Interviewer: A lysine on one of the target's loops sits within reach of both CDR2 and CDR3 of our starting nanobody. The target is a stress responsive A/B barrel domain from Lewinellaceae.

The target sequence is MSNAPTPGMIHTVYFWLKPSLSEEERADFVRGAEQLGTVPEVLHFYGGAPAATESRDVTDHSFDYSIHLFFENEAAQLAYQLHPIHLKFVDEQAAKFAVVKVFDSKA

The starting nanobody is ELQLVESGGGLVQAGGSLTVSCAASGDTSHIVSMGWSRQAPGKERELVAEILKNGRIYYADTVKGRFTISRDNAKNTLYLQMNSLKPEDTAMYYCAADTYRPNELSTHWGQGTQVTVSG

The predicted pose of the binder on its target:
């Protein structure tokens, strides 16, 4: 039926950005992050700010933006990290990061 | 093995001026921002000024209009020109650099230089 690869892993990143950034700098971060979804190895891309869900002891709404990328396997994720689009994102945006947390899981 | 060394601190009269410097050496290729923070006795360290790799500059409200941050990329040296100094500016001034390598964000600190404003 489908010739597209089946996802084998999920690469999730939570960003906390520097508080001093302007709204324009924050919007530019989002634009840059969304370009990551155009890397050929990325099967699915979802990004977003914290959702307005109920605050609970285990809920962490303190991040500014998250991205969730699906890959066929770890080799595809490595190819993504080395891809010029990803390198451009790092070059343009990493100065804005206050905290970055990466969660890689099997799918 | 990034090293940051501050210099230029000292005693100055209220209303005076002083420039502090920070020389960066070692692996400087991953620096994404540099800045100055200060800590007065009994107080928490506070960010004073920061310059990002893309040229964006931030100043704390308490120093805006009086302090100027700048960087000489050829010398890997960060400067803080402090004008119209007040006794409240008395603190240990620390240079900091943020570095980013894939999945590693780190802050490196110098040992600090003392600025004392009398009168």
């Amino acid at each position: 039926m489908s010739n597209a690869p089946t996802p084998g892993m999920i690469h999730t990143v939570y960003f906390w950005l520097k508080p001093s950034l302007s709204e324009e700098e924050r919007a530019d971060f989002v634009r840059g992050a969304e370009q990551l979804g155009t890397v050929p190895e990325v099967l699915h891309f979802y990004g977003g700010a914290p959702a307005a869900t109920e605050s609970r002891d285990v809920t962490d709404h303190s991040f500014d933006y998250s991205i969730h990328l699906f890959f066929e396997n770890e080799a595809a994720q490595l190819a993504y990290q080395l891809h010029p689009i990803h390198l451009k994102f790092v070059d343009e945006q990493a100065a804005k990061f206050a905290v970055v947390k990466v969660f890689d899981s099997k799918a | 093995e990034l090293q940051l060394v501050e210099s230029g601190g000292g005693l100055v009269q209220a209303g005076g001026s002083l420039t502090v410097s920070c020389a960066a050496s070692g692996d400087t290729s991953h620096i994404v921002s540099m800045g100055w923070s200060r800590q007065a006795p009994g107080k928490e360290r506070e960010l004073v000024a920061e310059i990002l790799k893309n040229g964006r500059i931030y100043y704390a409200d308490t120093v805006k209009g009086r302090f100027t941050i700048s960087r000489d990329n050829a010398k890997n040296t960060l400067y803080l020109q402090m004008n119209s100094l007040k006794p409240e500016d008395t603190a240990m001034y620390y240079c900091a650099a943020d570095t980013y390598r894939p999945n590693e964000l780190s802050t490196h600190w110098g040992q600090g230089t003392q600025v004392t404003v009398s009168g």

How do they meet?

Designer: That lysine, target Lys18, forms salt bridges with binder Glu50 and Asp98, while other binder residues cover the target helix around Ala94 and Ala95. Numbering is sequential along each chain and follows no antibody scheme. Every structure and every effect on binding here is computed rather than measured.

Interviewer: Binder Leu52, in CDR2, rests on target Ala95. How would you characterise the impact of Leu52Trp on the bound state?

Designer: It is predicted to be stabilised, so this mutant becomes the best design so far. Trp52 keeps Ala95 and reaches target Leu21 and Lys96, although binder Arg56 stops packing against target Glu25. The broad indole probably spans surface that leucine cannot.

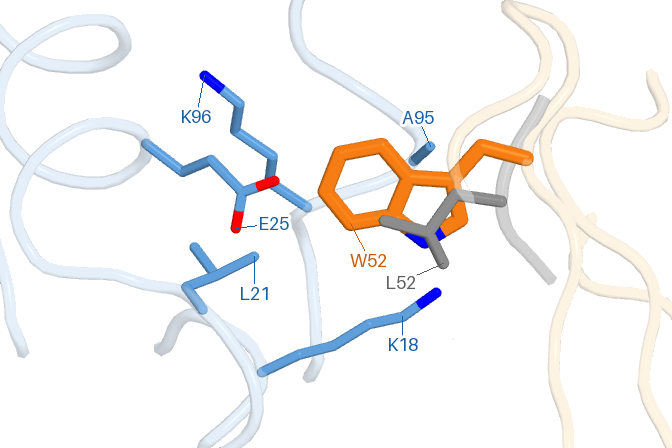
Leu52Trp, with the old side chain gray, the new one orange, and target residues including Leu21, Ala95 and Lys96 blue. In every panel, a dashed line is a polar contact in that particular model; the text counts only contacts that most of the models share.

Interviewer: Binder Arg56 hydrogen-bonds to the target's Ser20 backbone and pairs with Glu25, while Leu105 in CDR3 lies against target Phe97, Ala98 and Val99. Is binding impaired by Arg56Lys/Leu105Ile?

Designer: Yes, severely in the prediction, so both are dropped. No reliable bound arrangement emerges. Lysine lacks arginine's hydrogen-bonding geometry and isoleucine branches closer to the backbone, so either could be responsible.

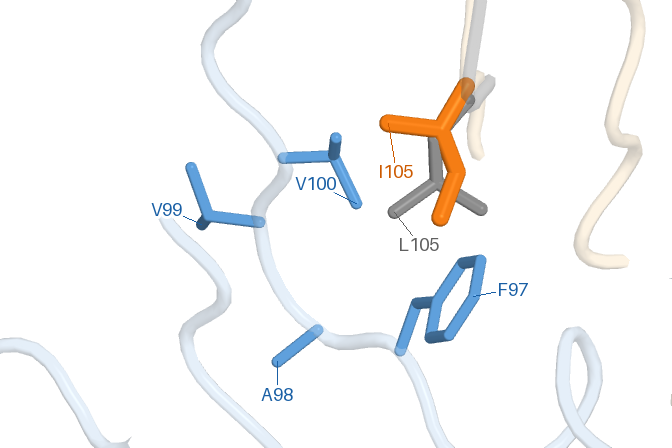
Leu105Ile beside target Phe97, Ala98, Val99 and Val100.

Interviewer: Binder Val32, in CDR1, sits on target Ala94 and Ala95. Assess whether Val32Lys damages binding.

Designer: It does; predicted binding suffers badly, and valine stays. The nanobody can no longer be placed with confidence. A long, charged side chain probably suits those small nonpolar residues poorly.

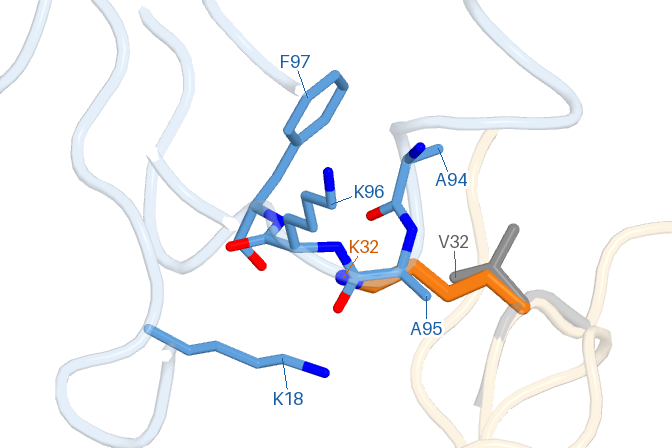
Val32Lys laid onto the earlier pose, with target Lys18, Ala94 and Ala95.

Interviewer: Binder Glu50 both packs and pairs with target Lys18. Is Glu50His a stronger binder than the best design so far?

Designer: No, it is predicted to be far weaker, so we keep glutamate. Its placement is uncertain, but histidine is mostly neutral and presumably cannot replace the attraction to the lysine.

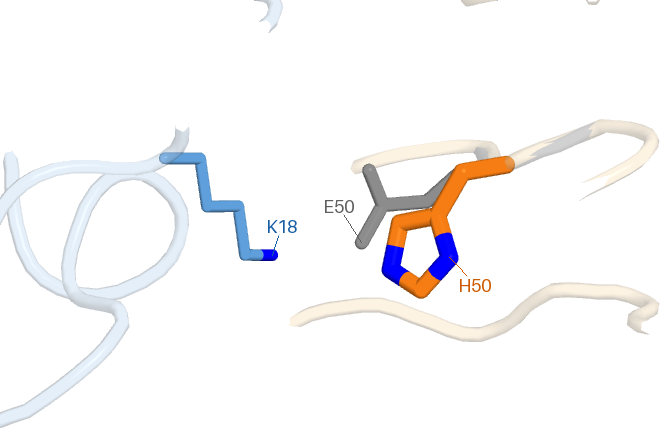
Glu50His laid onto the earlier pose, with target Lys18.

Interviewer: Binder Val32 touches target Ala94 and Ala95, and Tyr100 in CDR3 covers target Val90, Ala94 and Phe97. Say what Val32Trp/Tyr100Met does to the interaction.

Designer: It greatly loosens the modelled interaction and is set aside. Trp32 adds target Val90 and Asp91, but Met100 misses Val90, and binder Lys53 loses its salt bridge to Asp91. Crowding by tryptophan or loss of the tyrosine ring could explain it.

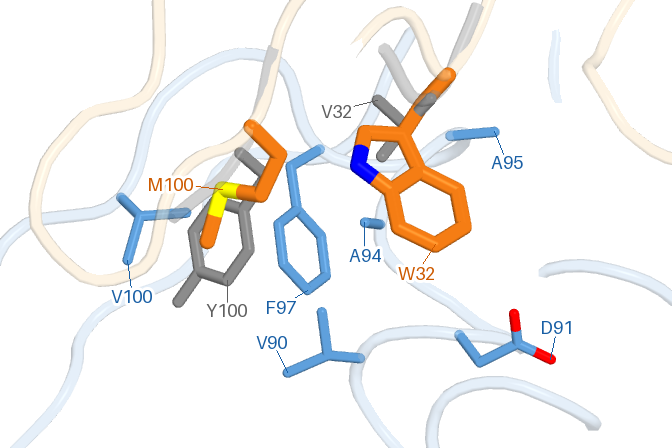
Val32Trp/Tyr100Met among target Val90, Asp91, Ala94 and Phe97.

Interviewer: Val32Ile/Arg56Gly alters the binder's contact with those alanines and its links to target Ser20 and Glu25. What happens to the bound state?

Designer: It is predicted to be strongly destabilised, and we discard the pair. There is no trustworthy structure to inspect. Glycine cannot make arginine's polar contacts, a plausible cause, though the changes aren't separated.

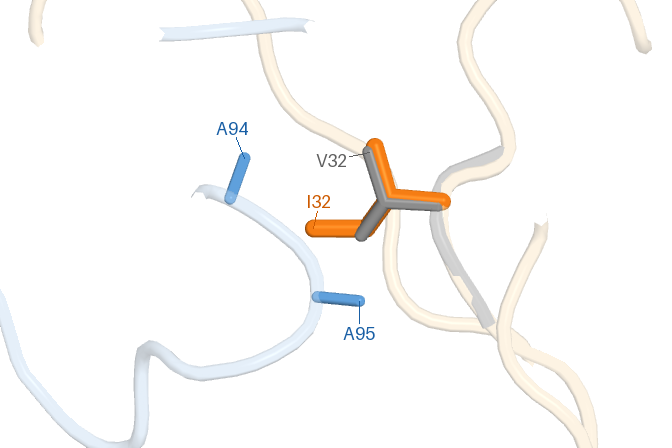
Val32Ile laid onto the earlier pose, with target Ala94 and Ala95.

Interviewer: Binder Tyr58, in CDR2, leans on target Ser20, and Val32 is still on the alanines. Does Val32Ile/Tyr58Leu impair binding?

Designer: Yes, predicted binding falls sharply, so we pass on this mutant. Its docking is unresolved. Leucine may be a poor substitute for a flat ring against that loop, but I can't assign the loss to either change.

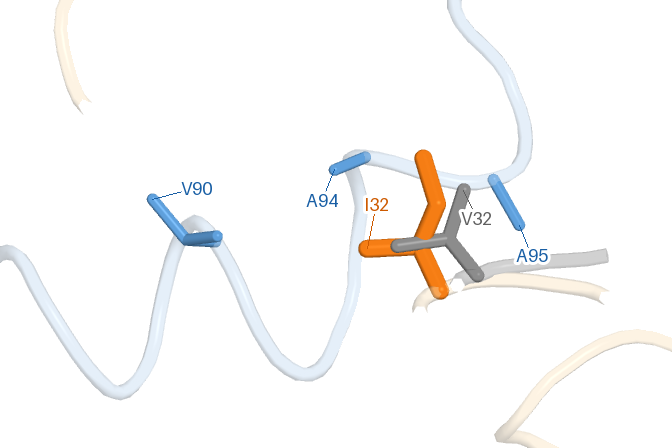
Val32Ile near target Val90, Ala94 and Ala95.

Interviewer: Binder Pro102, in CDR3, only grazes target Gln81. With the same swap over the alanines, does Val32Ile/Pro102Phe damage binding?

Designer: It doesn't; predicted binding improves, and both changes carry forward. Ile32 keeps the alanines, Phe102 settles on target Gln81 and Leu82, and binder Tyr100 reaches target Val100. Binder Ser33 loses its hydrogen bond to target Lys18, while Glu50 and Leu105 lose packing against target Lys18 and Val99 respectively. The ring's new coverage of a helix may outweigh those losses. Ile32 is evidently tolerated here, which casts suspicion on its earlier partners.

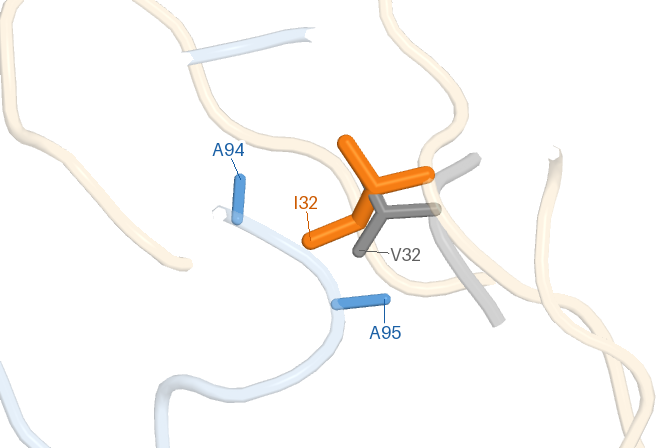
Val32Ile facing target Ala94 and Ala95.

Interviewer: Binder Ile32 now covers the alanines, and Trp52 spans target Leu21, Ala95 and Lys96. Is Ile32Tyr/Trp52Met stronger than the best design so far?

Designer: No, it is computed to be weaker and isn't kept. Tyr32 extends to target Val90 and Asp91, and some contacts with Lys18 and Glu25 return. However, Met52 retains only Ala95, and binder Phe102 slips off Gln81. The gains apparently fail to repay the lost packing.

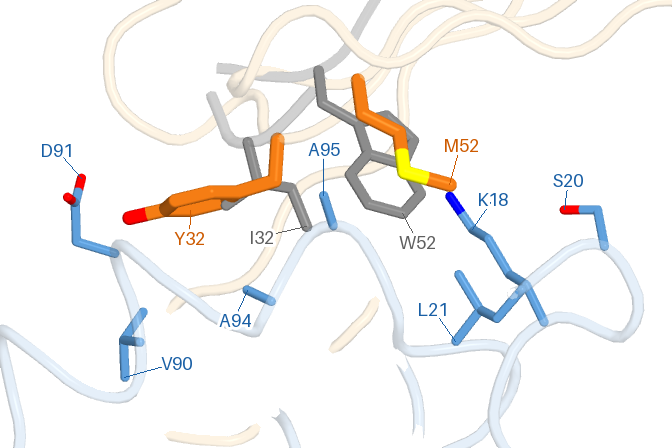
Ile32Tyr/Trp52Met with target Leu21, Val90, Asp91, Ala94 and Ala95.

Interviewer: Glu50Gln/Trp52Tyr replaces a binder acid paired with target Lys18, along with that same tryptophan. What does it do to the interaction?

Designer: It loosens it drastically in the prediction, so neither change stays. No dependable complex appears. Glutamine removes a charge and tyrosine offers a smaller ring, and either might matter.

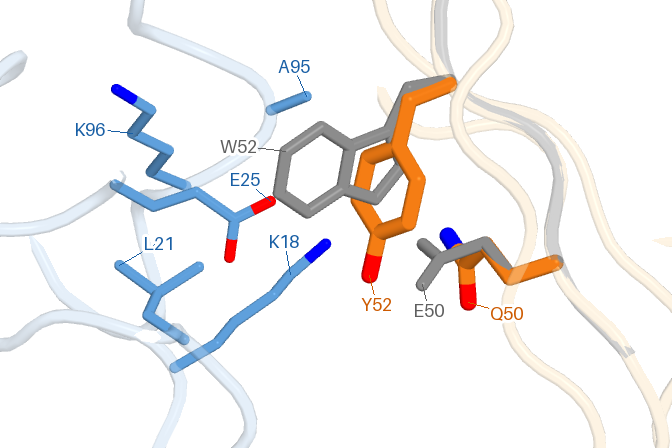
Glu50Gln/Trp52Tyr laid onto the earlier pose, with target Lys18, Leu21, Ala95 and Lys96.

Interviewer: Binder Ser33 just brushes target Lys18, while Asn103 in CDR3 hydrogen-bonds to target Gln81 and touches target Val102. How does Ser33Ala/Asn103Asp affect the bound state?

Designer: It is predicted to be essentially unaltered, and the best design so far stands. Ala33 makes no lasting contact, and Asp103 does what asparagine did. The serine hydroxyl seems dispensable here, and aspartate's similar shape probably preserves the fit.

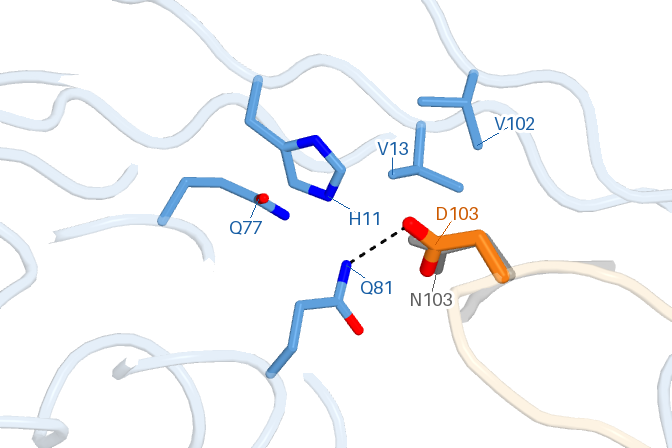
Asn103Asp with target His11, Gln77, Gln81 and Val102.

Interviewer: Starting again from binder Ile32 on the alanines and Asn103 on target Gln81 and Val102, is binding impaired by Ile32Leu/Asn103Arg?

Designer: Yes, the predicted loss is large, and both are rejected. Leu32 keeps the alanines, while Arg103 holds Gln81 but leaves Val102. Some contacts with target Lys18 return, yet binder Lys53 loses Asp91, and Tyr100 loses target Phe97 and Val100. Arginine's length or leucine's different branching may shift the whole fit.

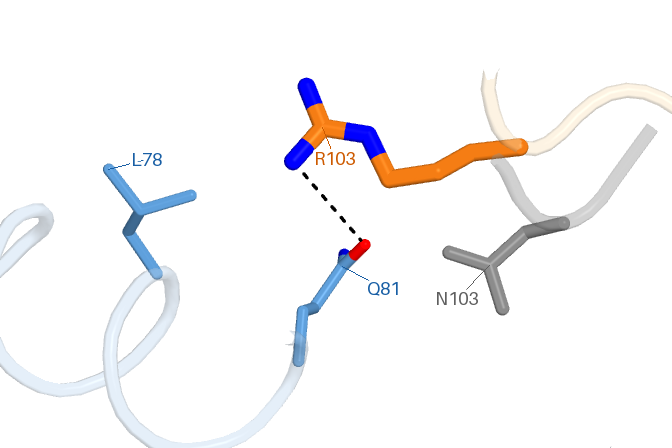
Asn103Arg with target Leu78 and Gln81, the old binder laid onto the new pose.

Interviewer: Binder Trp52 lies across target Leu21, Ala95 and Lys96. Assess whether Trp52Tyr alone damages binding.

Designer: It does; computed binding suffers greatly, so tryptophan remains. The mutant finds no convincing position on the target. An aromatic ring alone seems insufficient, and the indole's size and shape probably matter. This change could also account for the earlier result with Glu50Gln, leaving that glutamine's effect unknown.

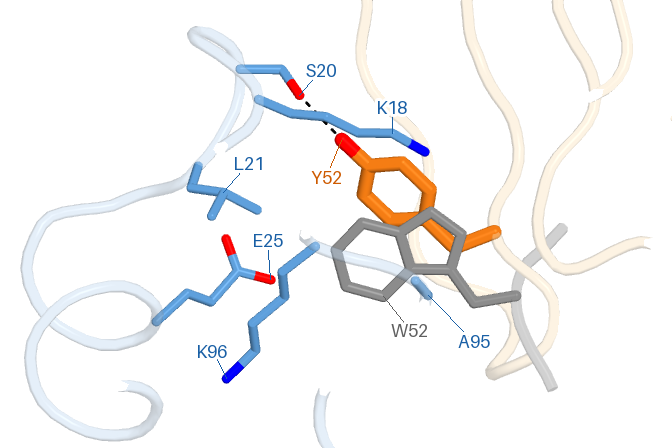
Trp52Tyr near target Leu21, Ala95 and Lys96.

Interviewer: Binder Thr28, in CDR1, has no persistent target contact, whereas Trp52 has the patch we just discussed. Is Thr28Ile/Trp52Leu a stronger binder than the best design so far?

Designer: No, it is expected to be much weaker and goes no further. Ile28 also stays clear, while Leu52 touches target Lys18 and Ala95 but gives up Leu21 and Lys96. Losing the indole is the likelier cause, given the earlier gain from Leu52Trp.

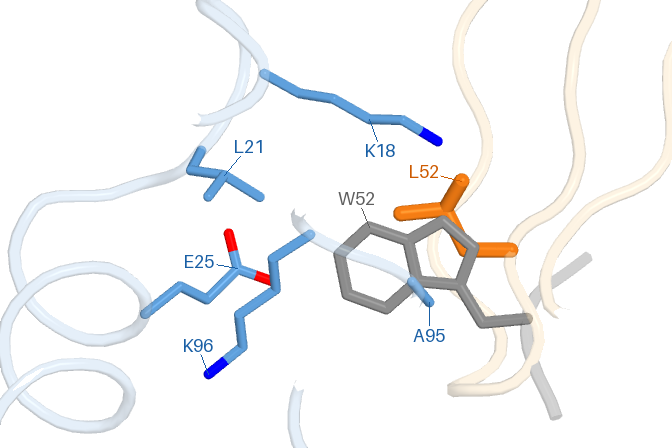
Trp52Leu with target Lys18, Leu21, Ala95 and Lys96.

Interviewer: Trp52Val/Arg56Thr replaces that indole and the binder arginine linked to target Ser20 and Glu25. Say what it does to the interaction.

Designer: The modelled interaction becomes far looser, so neither is adopted. Val52 reaches only Ala95, and Thr56 has no regular partner. Binder Phe102 gains target Leu78, while Tyr100 loses target Val100. Both replacements look too short for their jobs.

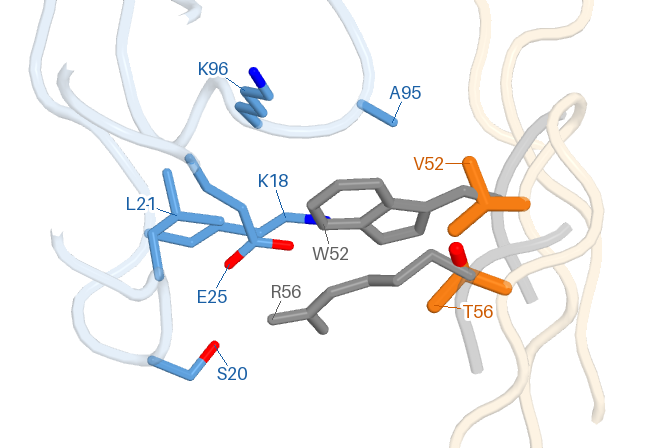
Trp52Val/Arg56Thr with target Ser20, Leu21, Glu25 and Ala95.

Interviewer: Binder Phe102 rests against target Gln81 and Leu82. How would you characterise the bound state with Phe102Ala?

Designer: It is destabilised in the prediction, and phenylalanine stays. Alanine makes no sustained contact, which supports the idea that the ring supplies useful packing on this helix.

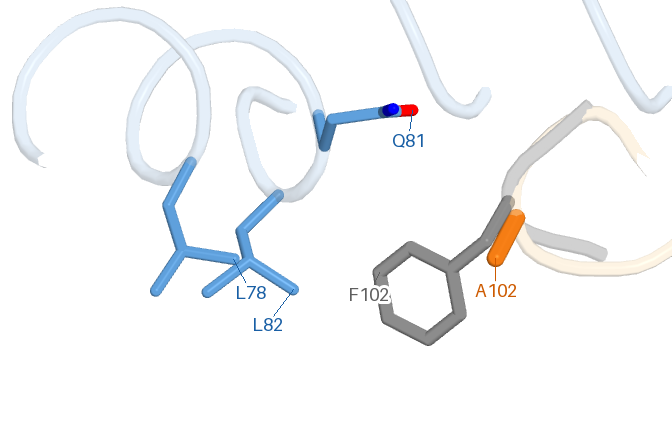
Phe102Ala beside target Leu78, Gln81 and Leu82.

Interviewer: Binder Asp98 by now scarcely reaches target Lys18, and Asn103 still meets target Gln81 and Val102. Is binding impaired by Asp98Glu/Asn103Asp?

Designer: Not at all; it is predicted to be enhanced, and both changes join the best design so far. Glu98 forms a salt bridge with Lys18, while Asp103 preserves asparagine's contacts. Glutamate's extra methylene plausibly supplies the missing reach. Asn103Asp made little difference alongside Ser33Ala, which fits that reading, but no mutant isolates Asp98Glu.

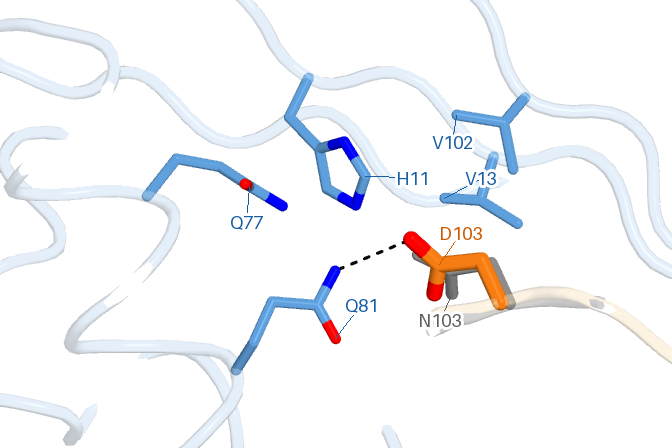
Asn103Asp among target His11, Val13, Gln77, Gln81 and Val102.

Interviewer: With binder Phe102 still against target Gln81 and Leu82, does Phe102Thr damage binding?

Designer: It does; predicted binding suffers, and we retain the ring. Threonine only skims Gln81 and leaves Leu82. Like alanine, it is probably too small to cover this surface.

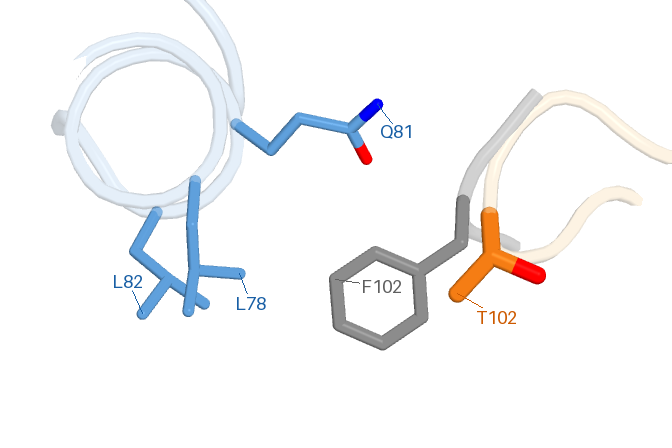
Phe102Thr beside target Leu78, Gln81 and Leu82.

Interviewer: Which design comes out best overall?

Designer: The one carrying Val32Ile/Leu52Trp/Asp98Glu/Pro102Phe/Asn103Asp. It is predicted to bind far better than the start, with a confidently modelled interface.

Its sequence is ELQLVESGGGLVQAGGSLTVSCAASGDTSHIISMGWSRQAPGKERELVAEIWKNGRIYYADTVKGRFTISRDNAKNTLYLQMNSLKPEDTAMYYCAAETYRFDELSTHWGQGTQVTVSG

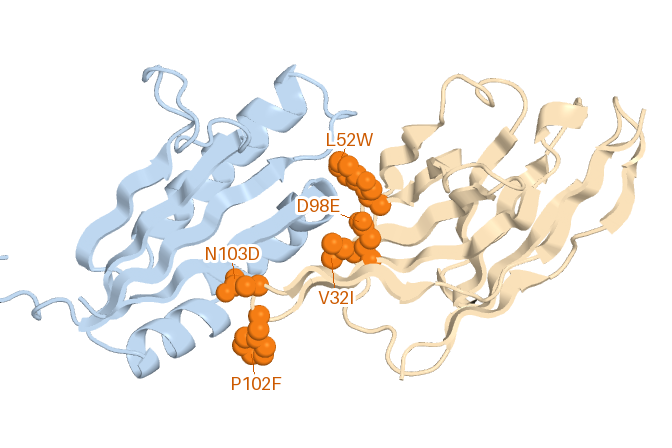
The whole final complex, with the target pale blue, the binder pale orange, and side chains that differ from the start as orange spheres.

Interviewer: What does this target want from a binder?

Designer: The predictions favor acids long enough to reach target Lys18, supplied by Glu50 and Glu98. Around them, binder Lys53 pairs with target Asp91, Arg56 holds target Glu25 and the Ser20 backbone, and Tyr58 rests on Ser20.

They also favor broad rings in particular places: Trp52 over target Leu21, Ala95 and Lys96, Tyr100 over Val90, Ala94 and Phe97, and Phe102 over Gln81 and Leu82. Valine or isoleucine at binder position 32 suits the helix alanines, asparagine or aspartate at 103 suits target Gln81, and Leu105 covers target Phe97 and Ala98.

The clearest things to avoid in the binder are lysine at 32, histidine at 50, and smaller side chains at 52 or 102, including even tyrosine at 52. Large rings or leucine at 32, arginine at 103, and replacements at 56, 58, 100 or 105 also accompany weaker predicted binding, but that evidence comes from paired changes and is less certain.